Q: What surface does this minibinder cover on its target, the putative addiction module antidote protein from Salmonella enterica?

A: A largely hydrophobic one, made of helices and loops rich in leucine and phenylalanine, with polar residues along the edge. The 82-residue binder meets it with its first and third helices and the loop leading into the third.

Q: Here is the target sequence: METKGHGIPDYLNSEEEMIAHLNETLNDSDPASFLVALGDIAASRNINQISEITRIPVDELNVIFSGRSDPLFFDVLNITKALGLNLHF

And here is the starting binder: SKAEQYRRDNRSILRNSDQLVERFGELAGLSPRETRRLRRRVRRRIRRVFRESGRNVALAVAYLQIVKELLEELARRLAAAQ

Predicted starting complex, target first:
């Protein structure tokens, strides 16, 4: 119960860096690089939780994050949402 | 099946982009004519990506690029209104 009064964890700085990286891949690289960047973020989090939220098996998530598959459009959006990367109004 | 999901996803993508543009138009104070012009431009861009790539990931990236561009434009307009 004492973690709440402790300082903000470094996740905020790390997440800002990961989001900046993702935005760079969104602007200047091929779509496969965007998927790899999502995988980098997922590795810093709980991939099993992402699997449960998106209903995509972990093995399939890893294939998607390799950048070598062509996942469904909304699978990509749902993964982005599950990682807390809400790019919408 | 996957084919049915794919077709539903494509229709939903254009609907999502229309809603995005309408929301941007409301927040940015666009006229109906300006909003309609933006909607056509966004739809054309999405259709071009689909036609040229044929890959769902390219379509998802294009959609997210549009979202980011509109969010940045809205931020610029709101800052300028101060």
């Amino acid at each position: 119960m004492e973690t709440k009064g402790h300082g903000i964890p470094d996740y905020l700085n790390s997440e800002e860096e990961m989001i900046a990286h993702l935005n760079e891949t969104l602007n200047d690289s091929d779509p496969a690089s965007f998927l790899v960047a999502l995988g980098d973020i997922a590795a810093s989090r709980n991939i099993n939780q992402i699997s449960e939220i998106t209903r995509i098996p972990v093995d399939e998530l890893n294939v998607i994050f390799s950048g070598r598959s062509d996942p469904l459009f909304f699978d990509v959006l749902n993964i982005t949402k599950a990682l807390g990367l809400n790019l919408h109004f | 099946s996957k084919a049915e999901q794919y077709r539903r996803d494509n229709r939903s993508i254009l609907r999502n982009s229309d809603q995005l543009v309408e929301r941007f138009g409301e927040l940015a104070g666009l006229s109906p004519r300006e909003t309609r012009r933006l909607r056509r431009r966004v739809r054309r861009r999405i259709r071009r990506v689909f036609r040229e790539s044929g890959r769902n990931v390219a379509l998802a990236v294009a959609y997210l690029q549009i979202v980011k561009e509109l969010l940045e434009e809205l931020a610029r307009r709101l800052a300028a209104a101060q």

How are its variants judged?

A: Each is made from the best design so far, the incumbent, and compared with it. All structures and outcomes here are computed predictions, not laboratory measurements.

Q: Does changing the binder's Leu64 to Gly undermine what the starting design does well?

A: Yes, the prediction is far worse. Leu64, in the third helix, rests against target Leu26, Phe34, Leu77 and Leu87, and with glycine no reliable binding arrangement emerges. Removing the side chain probably leaves that hydrophobic patch unfilled.

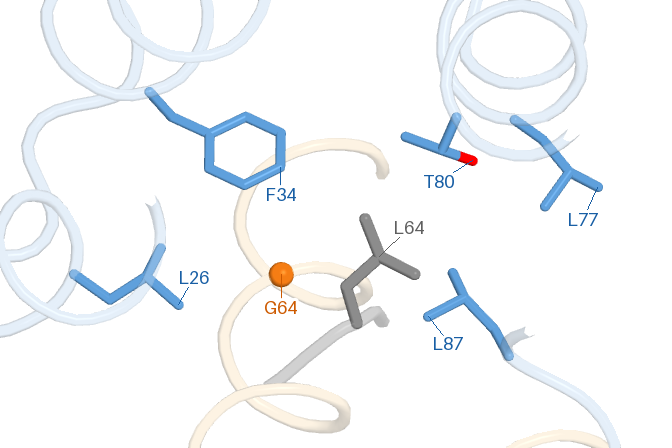
Binder Leu64 to Gly, with the old side chain in gray, the replacement in orange, and target Leu26, Phe34, Leu77, Thr80 and Leu87 in blue. Only one of the repeated predictions is pictured each time, with dashes for its possible hydrogen bonds; only those that persist from model to model count as bonds in the text.

Q: Does binding get worse or better with Ile13 to Leu plus Leu64 to Ser?

A: Far worse, in the prediction, and the binder cannot be placed with confidence. Ile13, in the first helix, normally lies against target Phe73. A small polar serine facing the hydrophobic patch is the likelier culprit, though the two replacements are not separated.

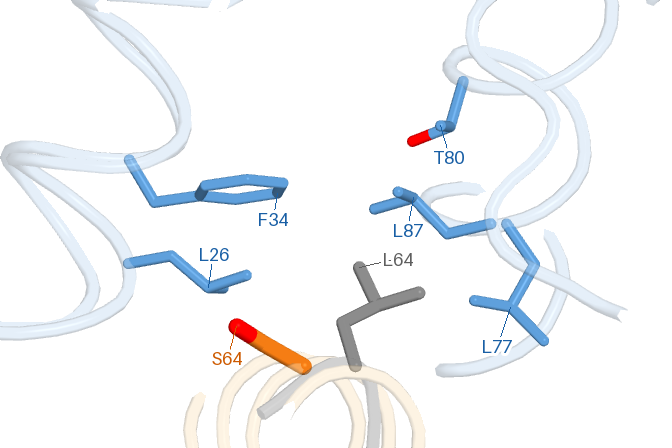
Binder Leu64 to Ser, overlaid on the earlier design's pose, with target Leu26, Phe34, Leu77, Thr80 and Leu87.

Q: Say what Asn56 to Ser does to the interaction.

A: It greatly tightens the predicted interaction, and this variant becomes the incumbent. At the start of the third helix, serine keeps the backbone hydrogen bond to target Asp70 and the contact with target Leu72, but no longer presses against Asp70. Binder Val57 now reaches target Pro71, while binder Val61 touches target Ser29 and binder Gln65 hydrogen-bonds to it. A smaller residue suited to capping a helix may let this one settle more closely.

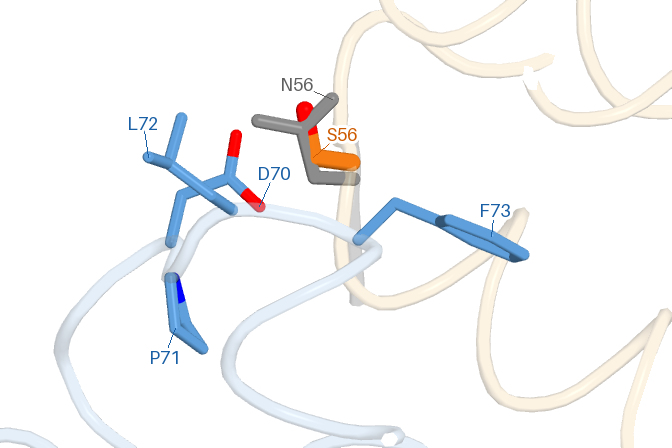
Binder Asn56 to Ser, with target Asp70, Pro71, Leu72 and Phe73.

Q: Do Lys2 to Arg and Ile13 to Ala undermine the incumbent?

A: No, they are predicted to build on it, and both carry forward. Near the binder's N-terminus, Lys2 hydrogen-bonds to the backbone of target Asp70, whereas arginine finds no lasting partner. Alanine still touches target Phe73, perhaps leaving its ring more room. This pair alone cannot show which replacement helps.

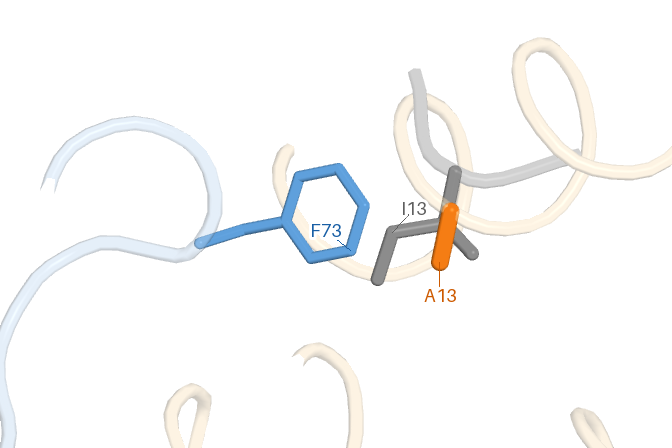
Binder Ile13 to Ala, with target Phe73.

Q: Is binding worse or better with Arg55 to Pro and Ala58 to Ser?

A: It is expected to be far worse. The binder's loop residue Arg55 hydrogen-bonds to the backbone of target Ser69 and leans on target Asp70, while Ala58 only grazes target Pro31. The variant has no dependable pose. Proline cannot donate that bond and may distort the loop, although serine could share the blame.

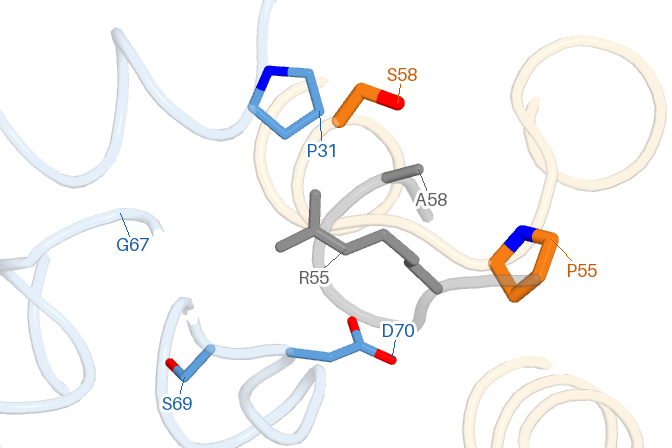
Binder Arg55 to Pro and Ala58 to Ser, with target Pro31, Gly67, Ser69 and Asp70.

Q: Say what Lys68 to Pro does to the interaction.

A: Nothing notable; the modelled interaction holds, and the incumbent stays. Lys68 lies against target Asn23 and Leu26 and hydrogen-bonds to target Asn27. Proline merely brushes target Leu87, and binder Leu64 loses target Leu26. The lysine's contacts seem dispensable, but the contacts do not explain why a helix-breaking residue is tolerated in the third helix.

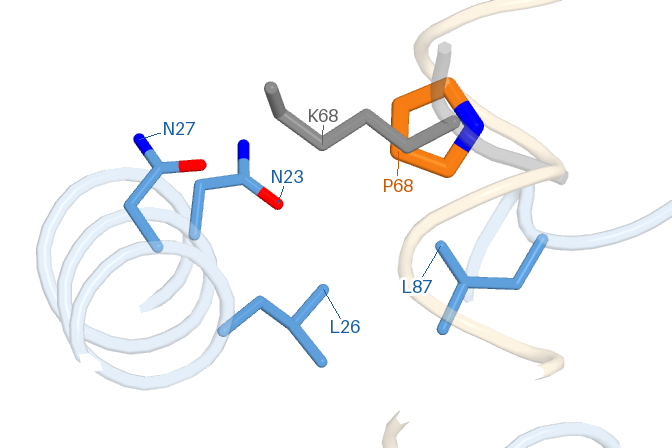
Binder Lys68 to Pro, with target Asn23, Leu26, Asn27 and Leu87.

Q: Does returning Arg2 to Lys undermine the incumbent?

A: No, it improves predicted binding and is kept. Neither residue holds a steady target contact in this comparison, so the interface offers no explanation. The new incumbent differs from the earlier Asn56 to Ser variant only by Ile13 to Ala, which points to alanine as the useful half of its pair.

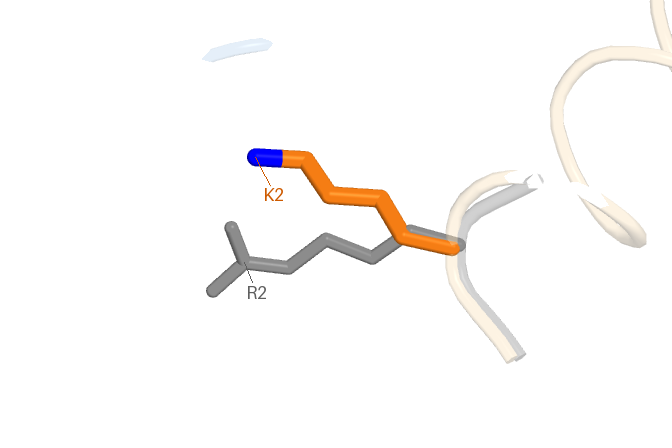
Binder Arg2 to Lys, with no target residue near enough to draw.

Q: Does binding get worse or better with Arg55 to Asn?

A: Worse, by the prediction. The shorter asparagine loses the bond to target Ser69 and only skims target Pro31 and Asp70. Binder Ser56 and Val57 also lose their backbone hydrogen bonds to target Asp70. Arginine's reach and positive charge may hold this whole stretch against the acidic target loop.

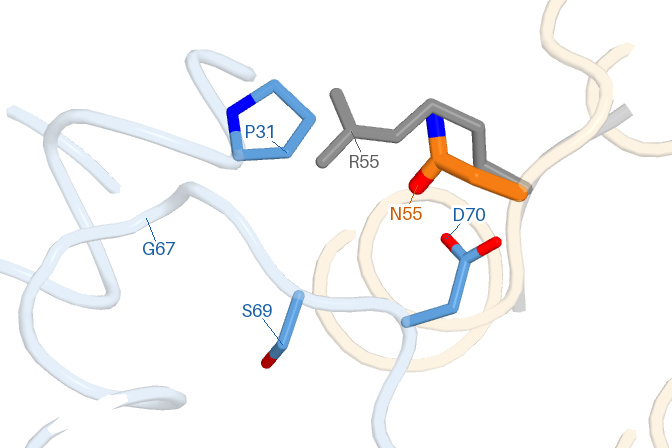
Binder Arg55 to Asn, with target Pro31, Gly67, Ser69 and Asp70.

Q: Say what Arg55 to Asn does together with Gln65 to His.

A: The pair greatly loosens the computed interaction. The same losses around the loop recur. In addition, Gln65 in the third helix hydrogen-bonds to target Ser29 and the backbones of target Leu26 and Asn27, whereas histidine only rests on Leu26. Since Arg55 to Asn alone costs less, histidine appears to add harm, plausibly because its rigid ring cannot reproduce the flexible amide's bonds.

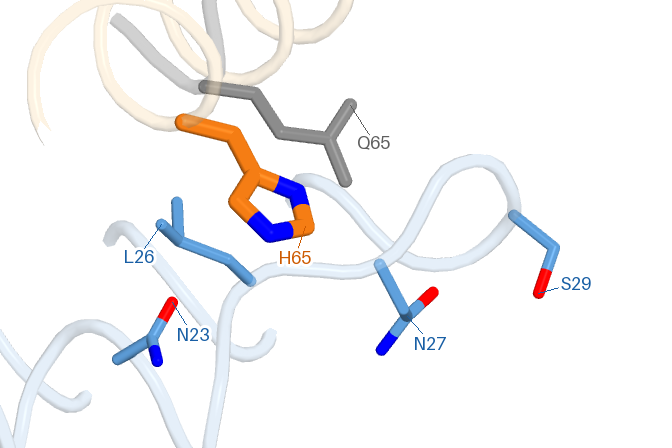
Binder Gln65 to His, with target Asn23, Leu26, Asn27 and Ser29.

Q: Do Ala13 to Leu and Val61 to Ile undermine the incumbent?

A: Yes, predicted binding weakens. Leucine retains the contact with target Phe73. In the third helix, isoleucine keeps target Pro31 and Phe34 but trades Ser29 for Leu26. Binder Asn16 loses target Phe73, binder Lys68 loses target Leu26, and binder Gln65 loses its bond to target Asn27. Extra bulk at either site may push neighbors away.

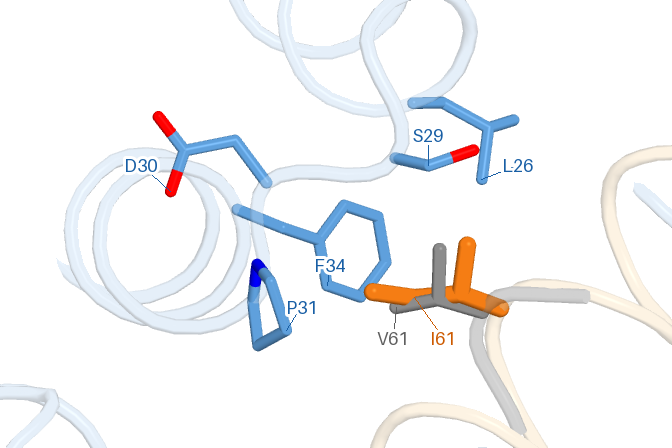
Binder Val61 to Ile, with target Leu26, Ser29, Asp30, Pro31 and Phe34.

Q: Is binding worse or better with Leu14 to Ile?

A: Most likely neither, according to the prediction, so Leu14 stays. Neither side chain at this first-helix position consistently meets the target, which fits an uneventful exchange of similar hydrophobic residues.

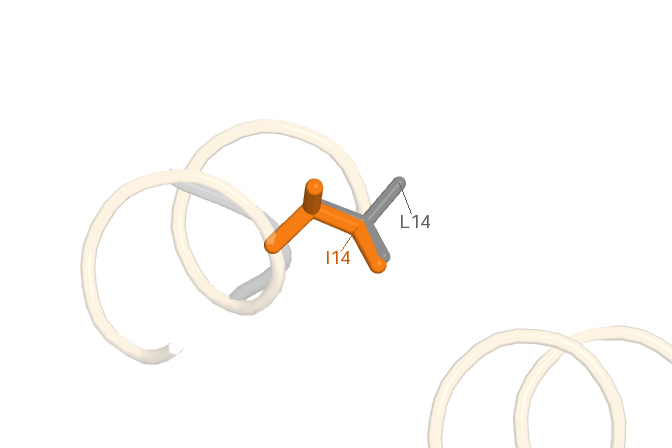
Binder Leu14 to Ile, with no target residue near enough to draw.

Q: Say what Tyr63 to Leu and Val67 to Trp do to the interaction.

A: They loosen it sharply in the model. Both sit in the third helix. Leucine keeps tyrosine's partners, target Phe73 and Leu77, and adds Leu87. Valine touches target Leu87 and His88, while tryptophan spreads over target Ile19, Leu85, Leu87 and Phe89 and bonds to the His88 backbone. Yet binder Asn16 loses target Phe73 and Phe74, and binder Gln65 loses its bond to target Asn27. The new contacts may come at the expense of the wider fit, with neither replacement isolated as the cause.

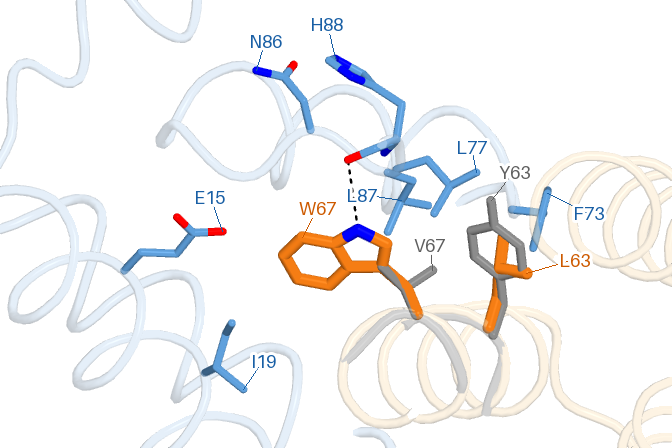
Binder Tyr63 to Leu and Val67 to Trp, with the old binder overlaid on the new pose, beside target Glu15, Ile19, Phe73, Leu77, Asn86, Leu87 and His88.

Q: Do Ala13 to Ser and Ser56 to Arg undermine the incumbent?

A: Yes, the computed result is worse. Ser13 still meets target Phe73. Arg56 preserves the contacts with target Asp70 and Leu72 and adds a salt bridge and further hydrogen bonding to Asp70, but binder Arg55 stops resting against that aspartate. The arginines may compete, or a polar residue at binder position 13 may suit the aromatic ring less well.

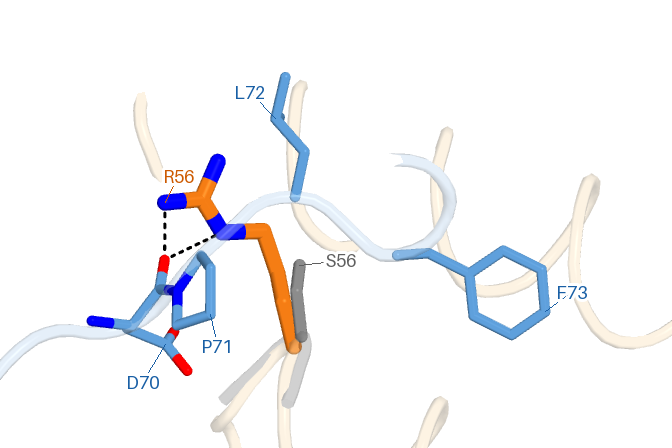
Binder Ser56 to Arg, with target Asp70, Pro71, Leu72 and Phe73.

Q: Does binding get worse or better with Asp9 to Leu and Val61 to Gln?

A: Worse, as modelled. In the first helix, leucine still touches target Phe73 but cannot make aspartate's hydrogen bond to its backbone. Glutamine keeps target Phe34 and exchanges Ser29 and Pro31 for Leu26 and a bond to the Thr25 backbone. Binder Gln5, Ser12 and Leu64 lose target Leu72, Phe73 and Leu26, respectively. Either change in polarity could be responsible.

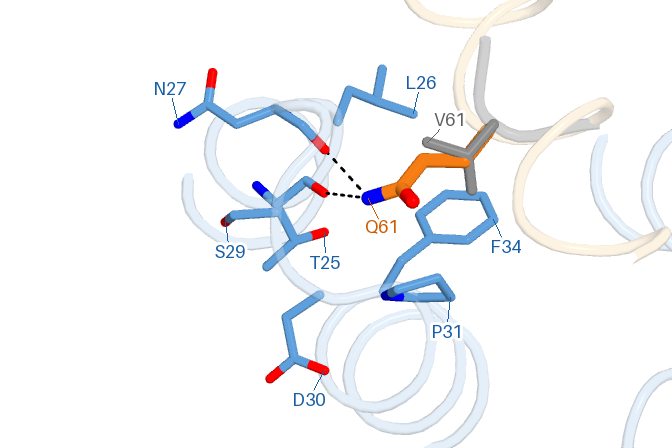
Binder Val61 to Gln, with target Thr25, Leu26, Asn27, Ser29, Asp30, Pro31 and Phe34.

Q: Say what Leu64 to Ala does to the interaction.

A: It loosens the predicted interaction severely. The incumbent's leucine reaches target Leu26, Phe34 and Leu77; alanine makes no lasting contact, and the binder shifts. Because alanine favors helices, the losses with glycine, serine and alanine are more simply explained by missing hydrophobic bulk than by a destabilized helix.

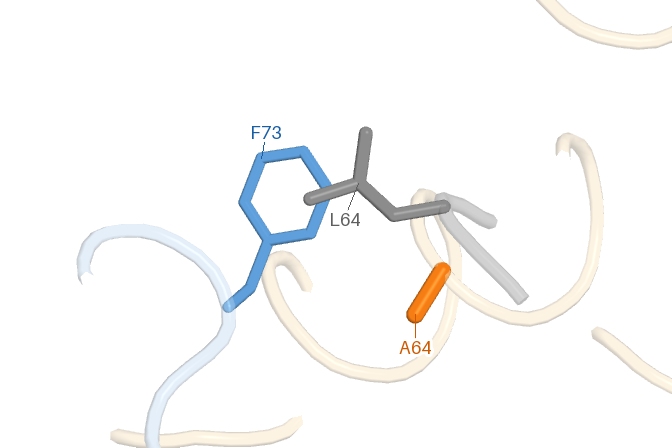
Binder Leu64 to Ala, with the old binder overlaid on the new pose, beside target Phe73.

Q: Do Leu20 to Phe and Ala58 to Glu undermine the incumbent?

A: Yes, binding is expected to weaken. In the first helix, phenylalanine keeps target Phe89 and adds His88, while glutamate in the third makes fuller contact with target Pro31. However, binder Val67 loses target His88, binder Leu70 loses target Phe89, and binder Gln65 loses its bond to target Asn27. Either larger side chain might be displacing existing contacts.

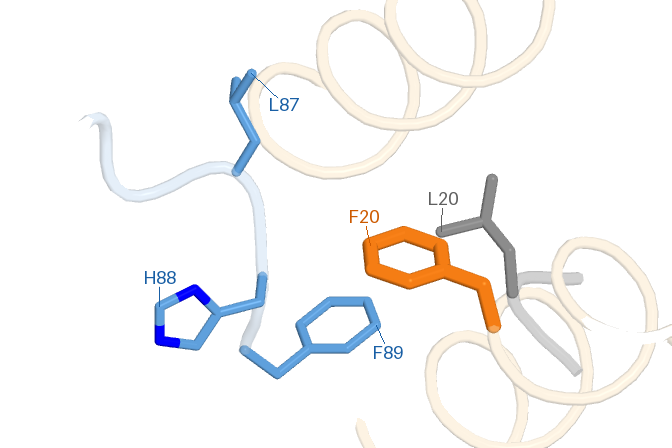
Binder Leu20 to Phe, with target Leu87, His88 and Phe89.

Q: Is binding worse or better with Leu20 to Tyr and Phe24 to Met?

A: The prediction is worse. Both first-helix positions still touch target Phe89, and tyrosine adds a hydrogen bond to the backbone of target Leu87. Binder Asn16 loses target Phe73, and binder Val67 again loses target His88. An aromatic ring at binder position 20 may crowd this area, but each such variant carries a second replacement.

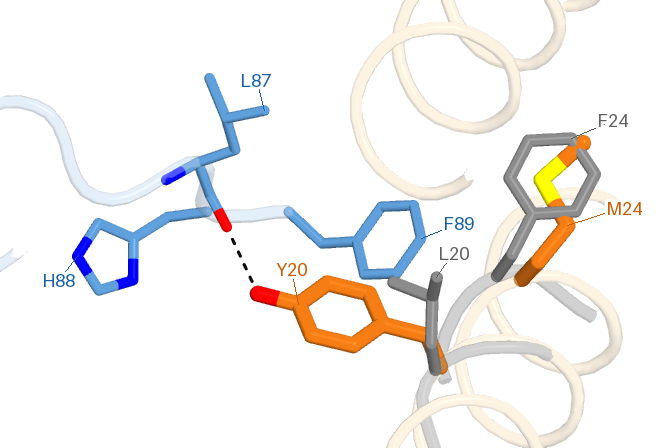
Binder Leu20 to Tyr and Phe24 to Met, with target Leu87, His88 and Phe89.

Q: Which design ranks best overall?

A: The one carrying Ile13 to Ala and Asn56 to Ser, which has a confidently modelled interface and is predicted to bind far better than the start.

Its sequence is: SKAEQYRRDNRSALRNSDQLVERFGELAGLSPRETRRLRRRVRRRIRRVFRESGRSVALAVAYLQIVKELLEELARRLAAAQ

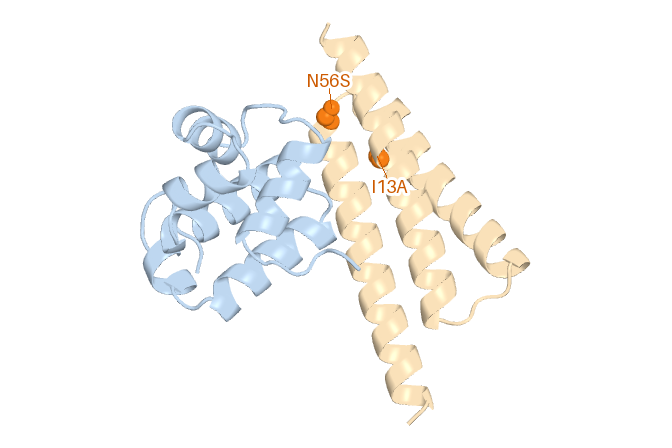
The final complex, with the target in pale blue, the binder in pale orange, and binder Ala13 and Ser56 as orange spheres.

Q: What does this target want from a binder?

A: The predictions favor a substantial hydrophobic side chain at binder position 64, here leucine, against target Leu26, Phe34 and Leu77. Beside the target's Asp70 loop, they favor a long, charged Arg55 followed by a small Ser56, with the backbone hydrogen bonds intact. They also favor a small Ala13 against target Phe73 and, apparently, the amide of Gln65 bonding around target Asn27.

Less certainly, since the evidence comes from paired replacements, they favor keeping the binder's polar Asp9, compact Val61 and Val67, aromatic Tyr63, and the hydrophobic Leu20 and Phe24 around target Phe89. They disfavor shrinking binder position 64, shortening position 55, and adding bulk that gains local contacts while displacing others.